Reading the interface between a nanobody and RidA

The target is the enamine deaminase RidA from Alphaproteobacteria: MMTNISALPLSMVRQAGDLVFISGQLSLADGKVFGDDIVTQTGRALDGLEGHLASLGLDLTDVVKTTIWITSKENFAGFNTTYAARFSAPYPARSTVVSDLVLDGALVEIEAVAQLRR

The starting nanobody, numbered sequentially along its chain, is: EVQLVESGGGLVQPGGSLTLSCAASGFTVSDASMAWYRQAPGKKRELVAGINPSGYITYADSVKGRFTISRDNAKNSVYLQMNSLRAEDTAVYYCAASPIDPDNPFGLKDYWGQGTLVTVSS

A model of the two together, with the target as the first chain:
């Protein structure tokens, strides 16, 4: 059912006016979660986010909102340290929520909204 | 198709310097996380240095202050400047790239070069 993520009814990137909505990023390789710790998974999810931004001529400084789901409170510190190293002030508005995730082994998912440059 | 070609390895004396190069094709290096890994005989492959699309750089603790990773977007290449080399730096060094997987854009596709040998010996 969920073995082919690319077949899901969603857009990876969707523009609305000056805003770009980027689907939640996970640490995936070959359709499976990659990495067994929060630092690895957060880093790879952010790498994916940066890759999609770069294809639009953007980078993380253009992100205005992030929403983060982590699967346990114990992973917040490792997530937050990894996240903090990649962003700079002014930071995106942020929500961080503890929740289960759809893919087995996923520890974190990061959704973002970016603003296009003029 | 994606290709990564390392060069610049060789034999060097302790305290010496080498520059490793990784020429990429099939993708734009500034769009992907790029990294150098190394593997010494009998040891696990370990991260040495990384640079992501935004230019954020990480180093393994063992090489901080001695190694410098850099990226030249015009040449589509990544470099590792290795200074103050020690015997423990002897390893095969691999260039790695993790661009967005074109077949599954929720994930990354990991690519590896063939490796280049660095030997630090008197």
């Amino acid at each position: 059912m969920m073995t082919n993520i690319s077949a899901l009814p969603l857009s990876m990137v969707r523009q609305a006016g000056d805003l770009v909505f980027i689907s939640g990023q996970l640490s995936l390789a070959d359709g499976k979660v990659f990495g067994d710790d929060i630092v690895t998974q957060t880093g790879r999810a952010l790498d994916g986010l940066e890759g999609h931004l770069a294809s639009l001529g953007l980078d993380l400084t253009d992100v205005v909102k992030t929403t983060i789901w982590i699967t346990s409170k114990e992973n917040f510190a490792g997530f937050n340290t990894t996240y903090a190293a990649r962003f700079s002030a002014p930071y995106p508005a942020r929500s961080t929520v503890v929740s289960d995730l759809v893919l087995d082994g996923a520890l974190v998912e990061i959704e973002a909204v970016a603003q296009l440059r003029r | 198709e994606v290709q990564l070609v390392e060069s610049g390895g060789g034999l060097v004396q302790p305290g010496g310097s080498l520059t490793l190069s990784c020429a990429a094709s099939g993708f734009t290096v500034s769009d992907a996380s790029m990294a150098w890994y190394r593997q010494a005989p009998g040891k696990k492959r370990e991260l040495v240095a990384g640079i992501n699309p935004s230019g954020y750089i990480t180093y393994a603790d063992s090489v901080k202050g001695r190694f410098t990773i850099s990226r030249d977007n015009a040449k589509n290449s990544v470099y590792l400047q290795m200074n103050s080399l020690r015997a423990e730096d002897t390893a095969v060094y691999y260039c790695a790239a993790s661009p967005i997987d074109p077949d599954n854009p929720f994930g990354l596709k990991d690519y590896w070069g063939q490796g280049t040998l660095v030997t630090v010996s008197s």

All structures and outcomes here are computed predictions, and real binding may differ.

What happens with isoleucine in place of the binder's Phe106 and aspartate in place of Gly107? The pair is predicted to weaken binding. In the parent, meaning the best design so far, Phe106 of CDR3 rests against target Ile5, Leu10, Met12 and Ser23, while Gly107 grazes target Leu28. The variant cannot be placed reliably, so its contacts are unknown.

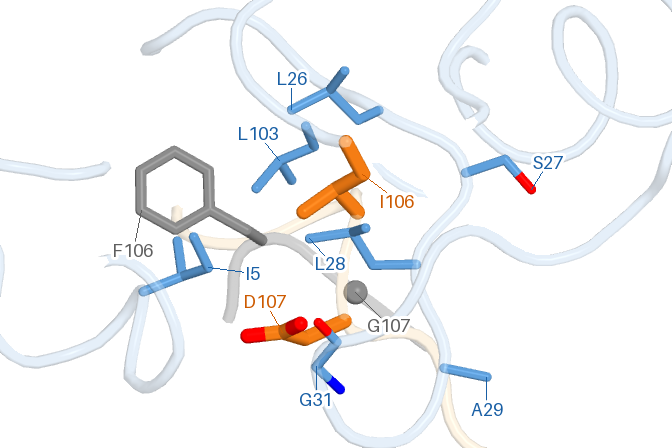
Ile106 and Asp107 on the parent's pose near target Ile5 and Leu28, with old side chains gray, new ones orange and target residues blue. These views use one predicted model apiece and draw its polar contacts as dashes; only those that persist from model to model count as bonds in the text.

What about tryptophan in place of Ser98 and serine in place of Phe106, both in CDR3? Predicted binding weakens, and no dependable pose emerges. Serine may cover the target's hydrophobic patch poorly, or tryptophan may crowd target Arg44, which Ser98 only brushes.

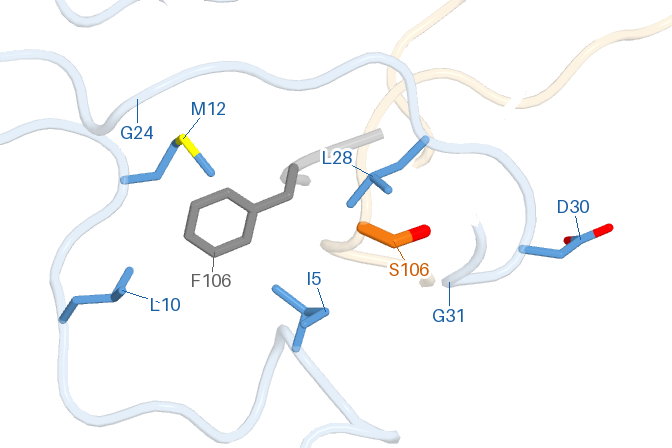
Ser106 overlaid on the parent's pose near target Ile5, Leu10 and Met12.

How does the binder fare with valine in place of Ile100 and tyrosine in place of Phe106? These replacements are expected to weaken binding. Ile100 of CDR3 lies against a target helix at Gly48, Gly51 and His52. Both changes are chemically modest, yet the variant's placement is uncertain.

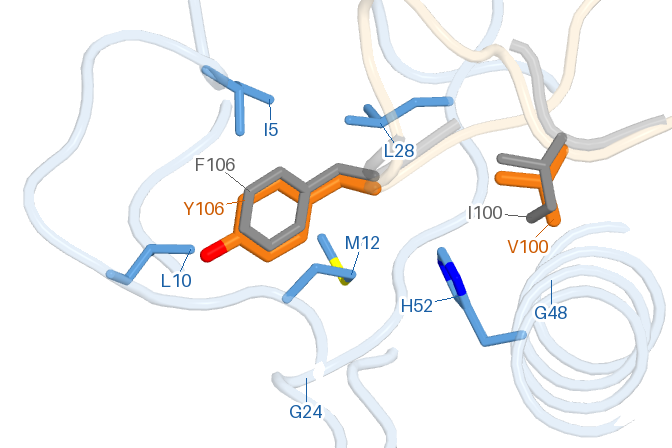
Val100 and Tyr106 with target Ile5, Met12, Gly48 and His52.

What follows from isoleucine in place of the binder's Asp31 and asparagine in place of Phe106? This round is predicted to strengthen binding greatly. In CDR1, Ile31 settles against target Ala54, which aspartate hardly reached. Asn106 keeps contact with target Ile5 and Met12 and adds a hydrogen bond between its backbone and that of target Leu26, while binder Asn104 gains contact with target Gly31. Better nonpolar packing, a better seated CDR3 or both could be responsible. This variant becomes the parent.

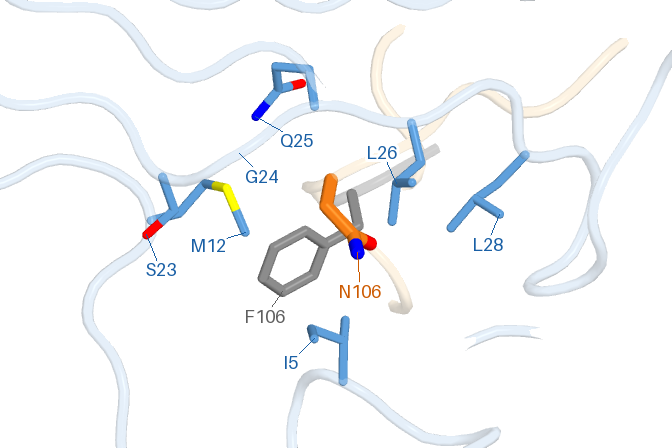
Asparagine in place of Phe106, with target Ile5, Met12 and Leu26.

What if the binder takes phenylalanine in place of Asn106 and alanine in place of Leu108? Binding is predicted to weaken sharply, with no trustworthy pose. In the parent, these residues form backbone hydrogen bonds with target Leu26 and Leu28, and Leu108 leans on target Arg44. Changing both may unseat CDR3.

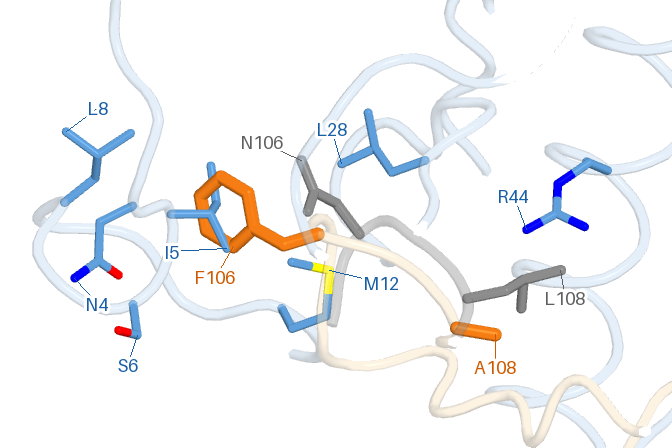
Phe106 and Ala108 laid onto the parent's pose near target Ile5, Leu28 and Arg44.

How does CDR2 respond to glutamine in place of Asn52 and arginine in place of Ser54? Modelled binding weakens. Both original residues hydrogen-bond to target Glu50. Gln52 merely rests against target Glu50 and Arg86, while Arg54 forms a salt bridge with target Asp59 but approaches the positive target Arg117. Binder Ser33 also loses its hydrogen bond to target Asp47. The new contacts apparently do not repay these losses.

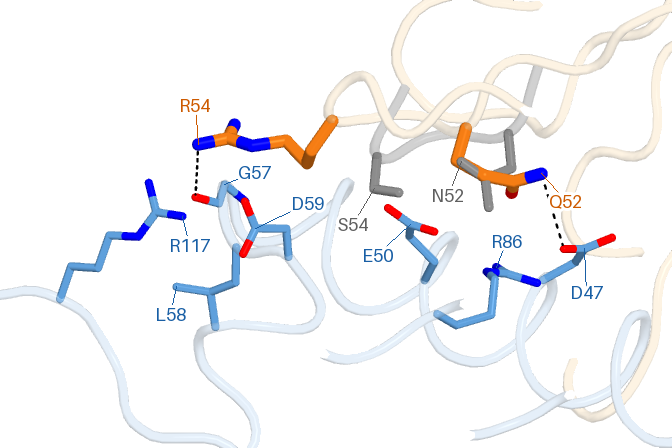
Gln52 and Arg54 with target Glu50, Asp59, Arg86 and Arg117.

What do lysine in place of the binder's Ser33 and arginine in place of Asn104 do? They are predicted to strengthen binding, and both carry forward. In CDR1, a salt bridge replaces the hydrogen bond to target Asp47. Arg104 touches target Ile5 and Gly31, as asparagine did. The new charge pair is a plausible cause, though it is not tested alone.

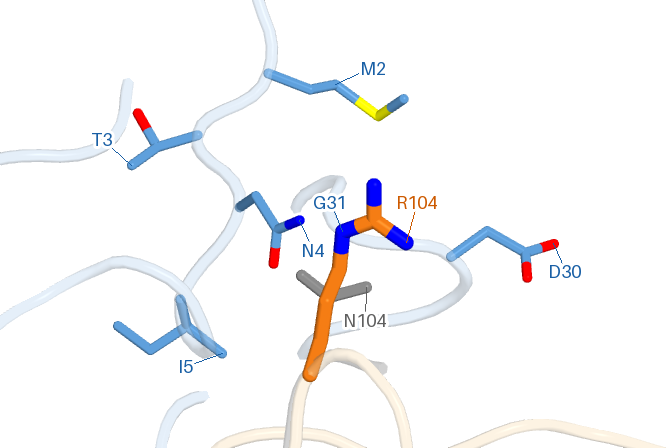
Arginine in place of Asn104, with target Ile5 and Gly31.

Where do serine in place of Asn106 and phenylalanine in place of Leu108 leave the binder? Its predicted binding is much weaker. Both positions hold the target's Leu26 to Leu28 stretch through backbone bonds, and their side chains may help align those bonds. Without a reliable pose, that remains an inference.

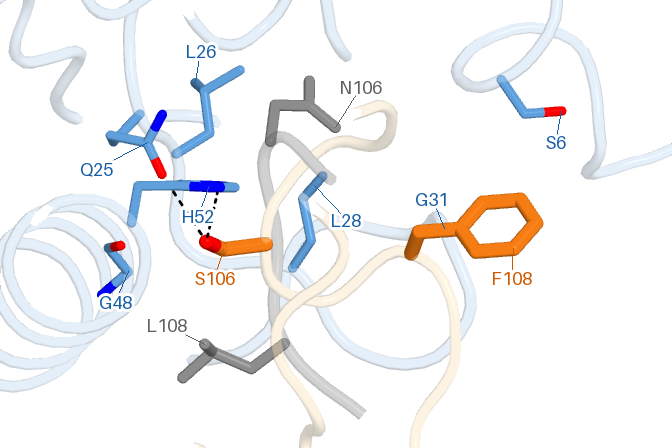
Ser106 and Phe108 with target Leu26 and Leu28.

What comes of tyrosine in place of the binder's Pro53 and glutamate in place of Asn106? A large weakening of binding is predicted, and the pose is unresolved. Pro53 of CDR2 sits against target Glu50 and Ala54. Removing proline may loosen that loop, while glutamate would bring charge toward nonpolar target Ile5 and Met12.

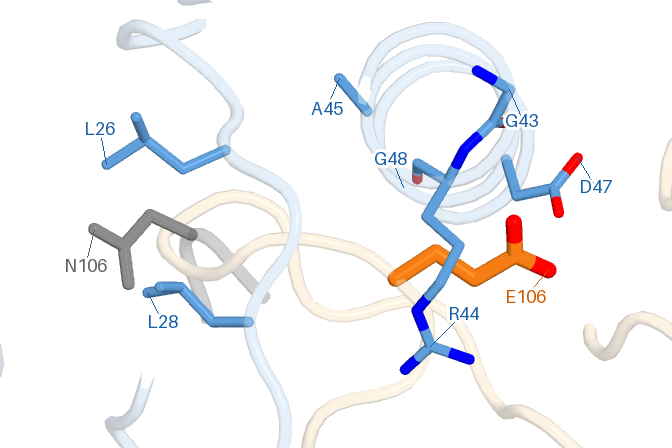
Glu106 superimposed on the parent's pose, with target Leu26, Arg44 and Asp47.

What if glutamate stands in place of both Lys33 and Tyr56 in the binder? This is expected to weaken binding severely. Tyr56 of CDR2 only skims target Ala85, but Lys33 pairs with target Asp47. Glutamate would probably turn that attraction into repulsion, although there is no credible pose to confirm it.

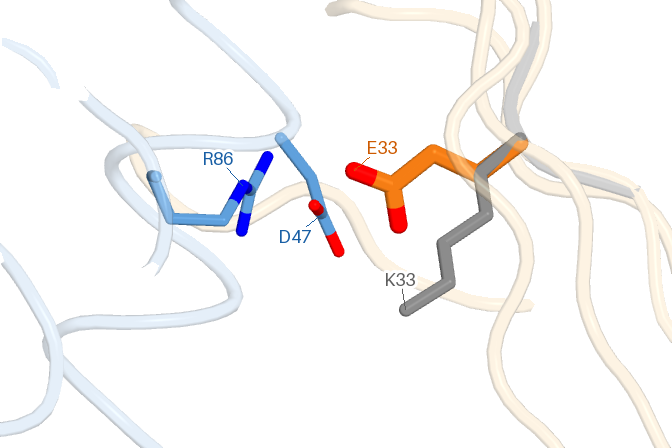
Glu33 on the parent's pose beside target Asp47 and Arg86.

How do asparagine in place of Arg104 and tyrosine in place of Asn106 suit CDR3? Together they are predicted to weaken binding. Tyr106 retains the backbone bond to target Leu26 and adds contact with target Leu10, but Asn104 only grazes target Ile5 and Gly31, where arginine sat snugly. Keeping that backbone bond is evidently not enough.

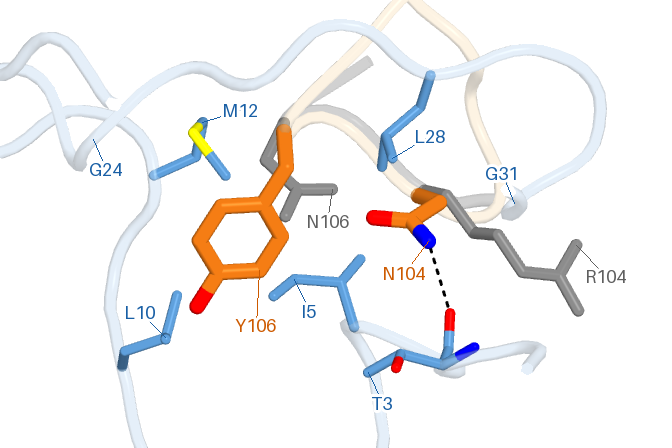
Asn104 and Tyr106 with target Ile5, Leu10, Met12 and Gly31.

And tyrosine in place of the binder's Ser30, with methionine in place of Ser54? Computed binding weakens greatly. Position 30 in CDR1 scarcely meets target Ala54 either way. Met54 keeps its backbone bond to target Glu50 and reaches target Asp59 and Leu60, but loses serine's side-chain hydrogen bond. This acidic surface may prefer a hydroxyl to a greasy chain.

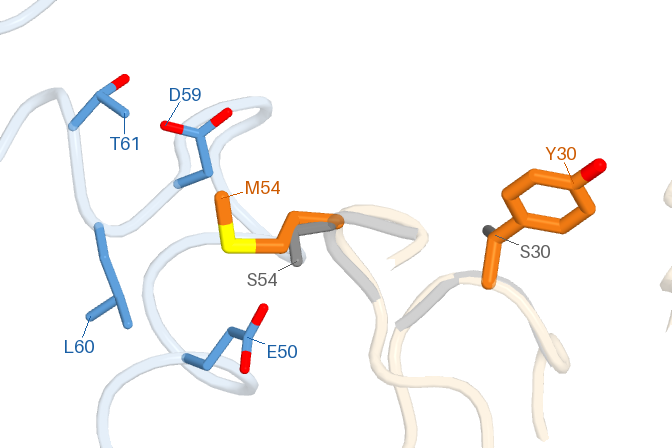
Tyr30 and Met54 with target Glu50, Asp59 and Leu60.

What is the effect of arginine in place of the binder's Pro53 and glycine in place of Asn106? Weaker binding is predicted. Arg53 keeps proline's neighbors without forming a salt bridge to target Glu50. Gly106 loses the bond to target Leu26 and most contact with target Ile5 and Met12. Binder Ile31, Ser54 and Pro105 also lose interactions, despite gains at Tyr56 and Arg104, suggesting that the loops shift.

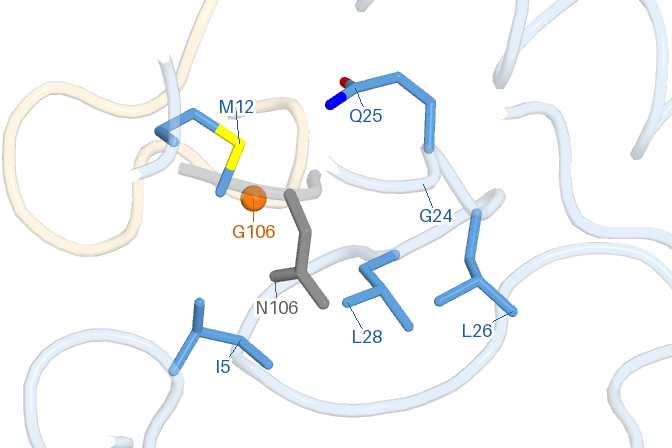
Glycine in place of Asn106, with target Ile5, Met12 and Leu26.

How about valine in place of the binder's Ser30 and tyrosine in place of Pro105? The pair is predicted to weaken binding markedly and leaves no reliable pose. Ser30 is peripheral, whereas Pro105 nestles against target Ile5 and Met12 and bonds through its backbone to target His52. Losing proline is the likelier cause, though it is not isolated.

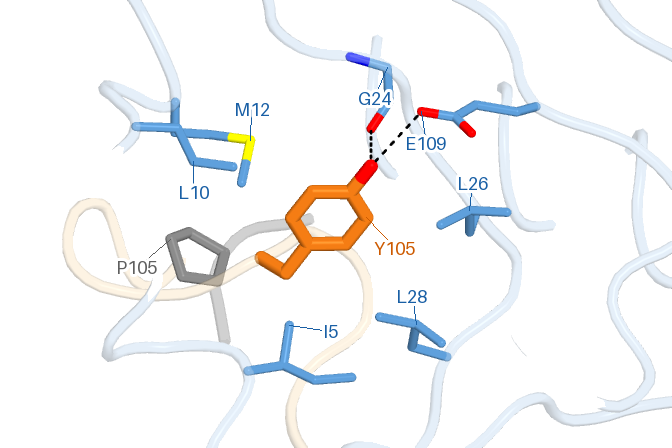
Tyrosine in place of Pro105, with target Ile5, Leu10 and Met12.

What does serine in place of Asn52 do in CDR2? This replacement is predicted to strengthen binding and joins the parent. Asn52 by now only touches target Glu50, whereas serine hydrogen-bonds to it, and binder Ser54 gains packing against the same glutamate. The shorter donor seems to fit this spot better.

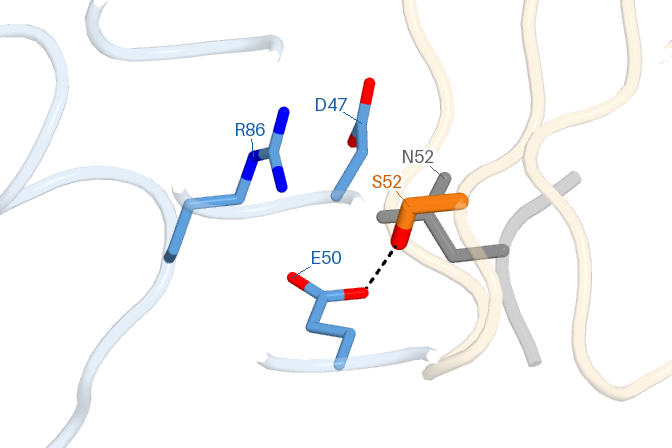
Serine in place of Asn52, with target Asp47, Glu50 and Arg86.

What happens with tryptophan in place of Ile100 and asparagine in place of Arg104 in CDR3? Predicted binding weakens steeply, and the binder's position is uncertain. Tryptophan may be too bulky for the helix face at target Gly48 and Gly51. The round also removes an arginine that now contacts target Met2 and Gly31 and bonds to the backbone of target Thr3.

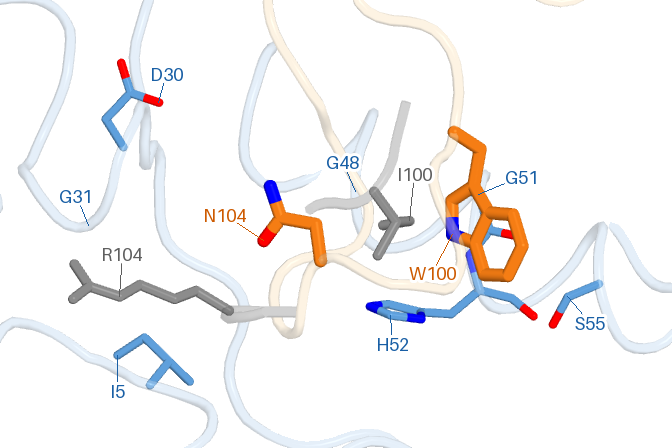
Trp100 and Asn104 with target Gly31, Gly48, Gly51 and His52.

What about valine in place of the binder's Ile100 alone? Binding is predicted to stay about the same, so the parent keeps isoleucine. Valine covers the same target residues, Gly48, Gly51 and His52. This suggests that tyrosine was the liability when Val100 and Tyr106 came together, although the parent differed then.

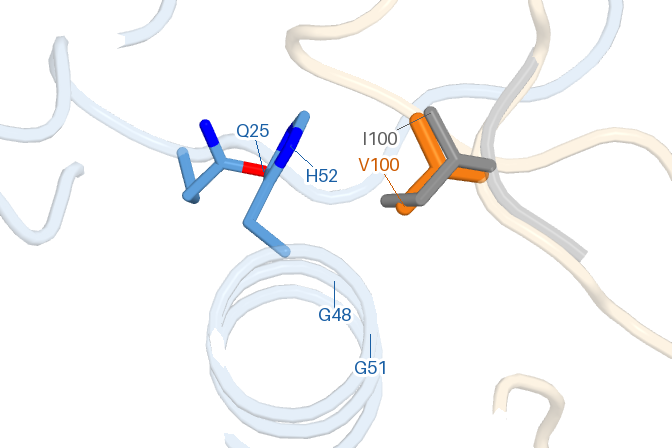
Valine in place of Ile100, with target Gly48, Gly51 and His52.

How does glycine in place of Asp101 in CDR3 fare? It is predicted to weaken binding greatly, with no dependable pose. Asp101 lies near the similarly charged target Asp30, so the contacts do not explain the result. Perhaps aspartate supports a loop shape that flexible glycine cannot hold.

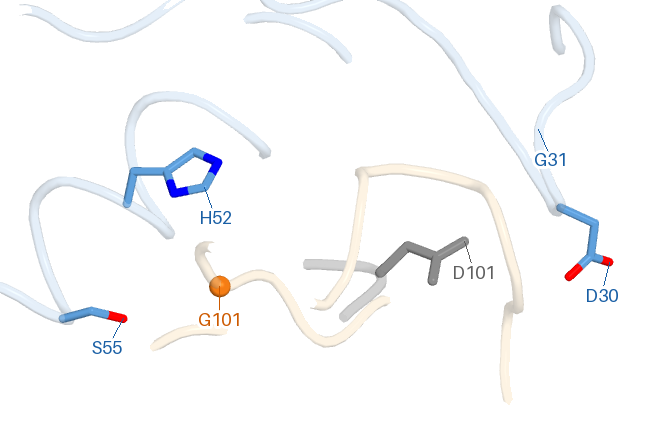
Gly101 overlaid on the parent's pose near target Asp30 and His52.

The best design carries Ile31, Lys33, Ser52, Arg104 and Asn106 and is predicted to bind far more strongly than the start: EVQLVESGGGLVQPGGSLTLSCAASGFTVSIAKMAWYRQAPGKKRELVAGISPSGYITYADSVKGRFTISRDNAKNSVYLQMNSLRAEDTAVYYCAASPIDPDRPNGLKDYWGQGTLVTVSS

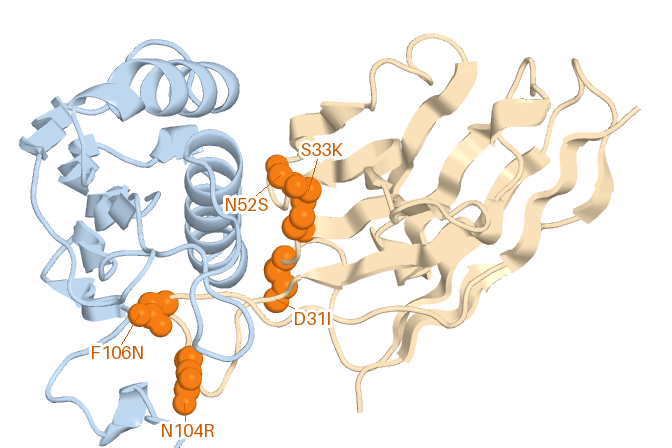
The final complex, with the target pale blue, the binder pale orange and the changed side chains as orange spheres.

Along the target's helical surface, the predictions favor a positive binder residue at 33 facing target Asp47, small hydrogen-bond donors at 52 and 54 facing target Glu50, and Pro53 between them. They also favor nonpolar contact from 31 to target Ala54, and isoleucine or valine at 100. Binder Asp110 pairs with target Arg44 but is never varied.

Against the target's loops, the favored CDR3 has Arg104, Pro105, Asn106 and Leu108, combining packing around target Ile5 and Met12 with backbone bonds to target Leu26 and Leu28. The predictions discourage an acid at binder position 33, long side chains at 54, bulky aromatics at 100, 105 or 108, and glycine at 101 or 106. Most of these preferences come from paired replacements, so the firmest are those tested alone: serine helps at 52, valine is tolerated at 100, and aspartate is preferred to glycine at 101.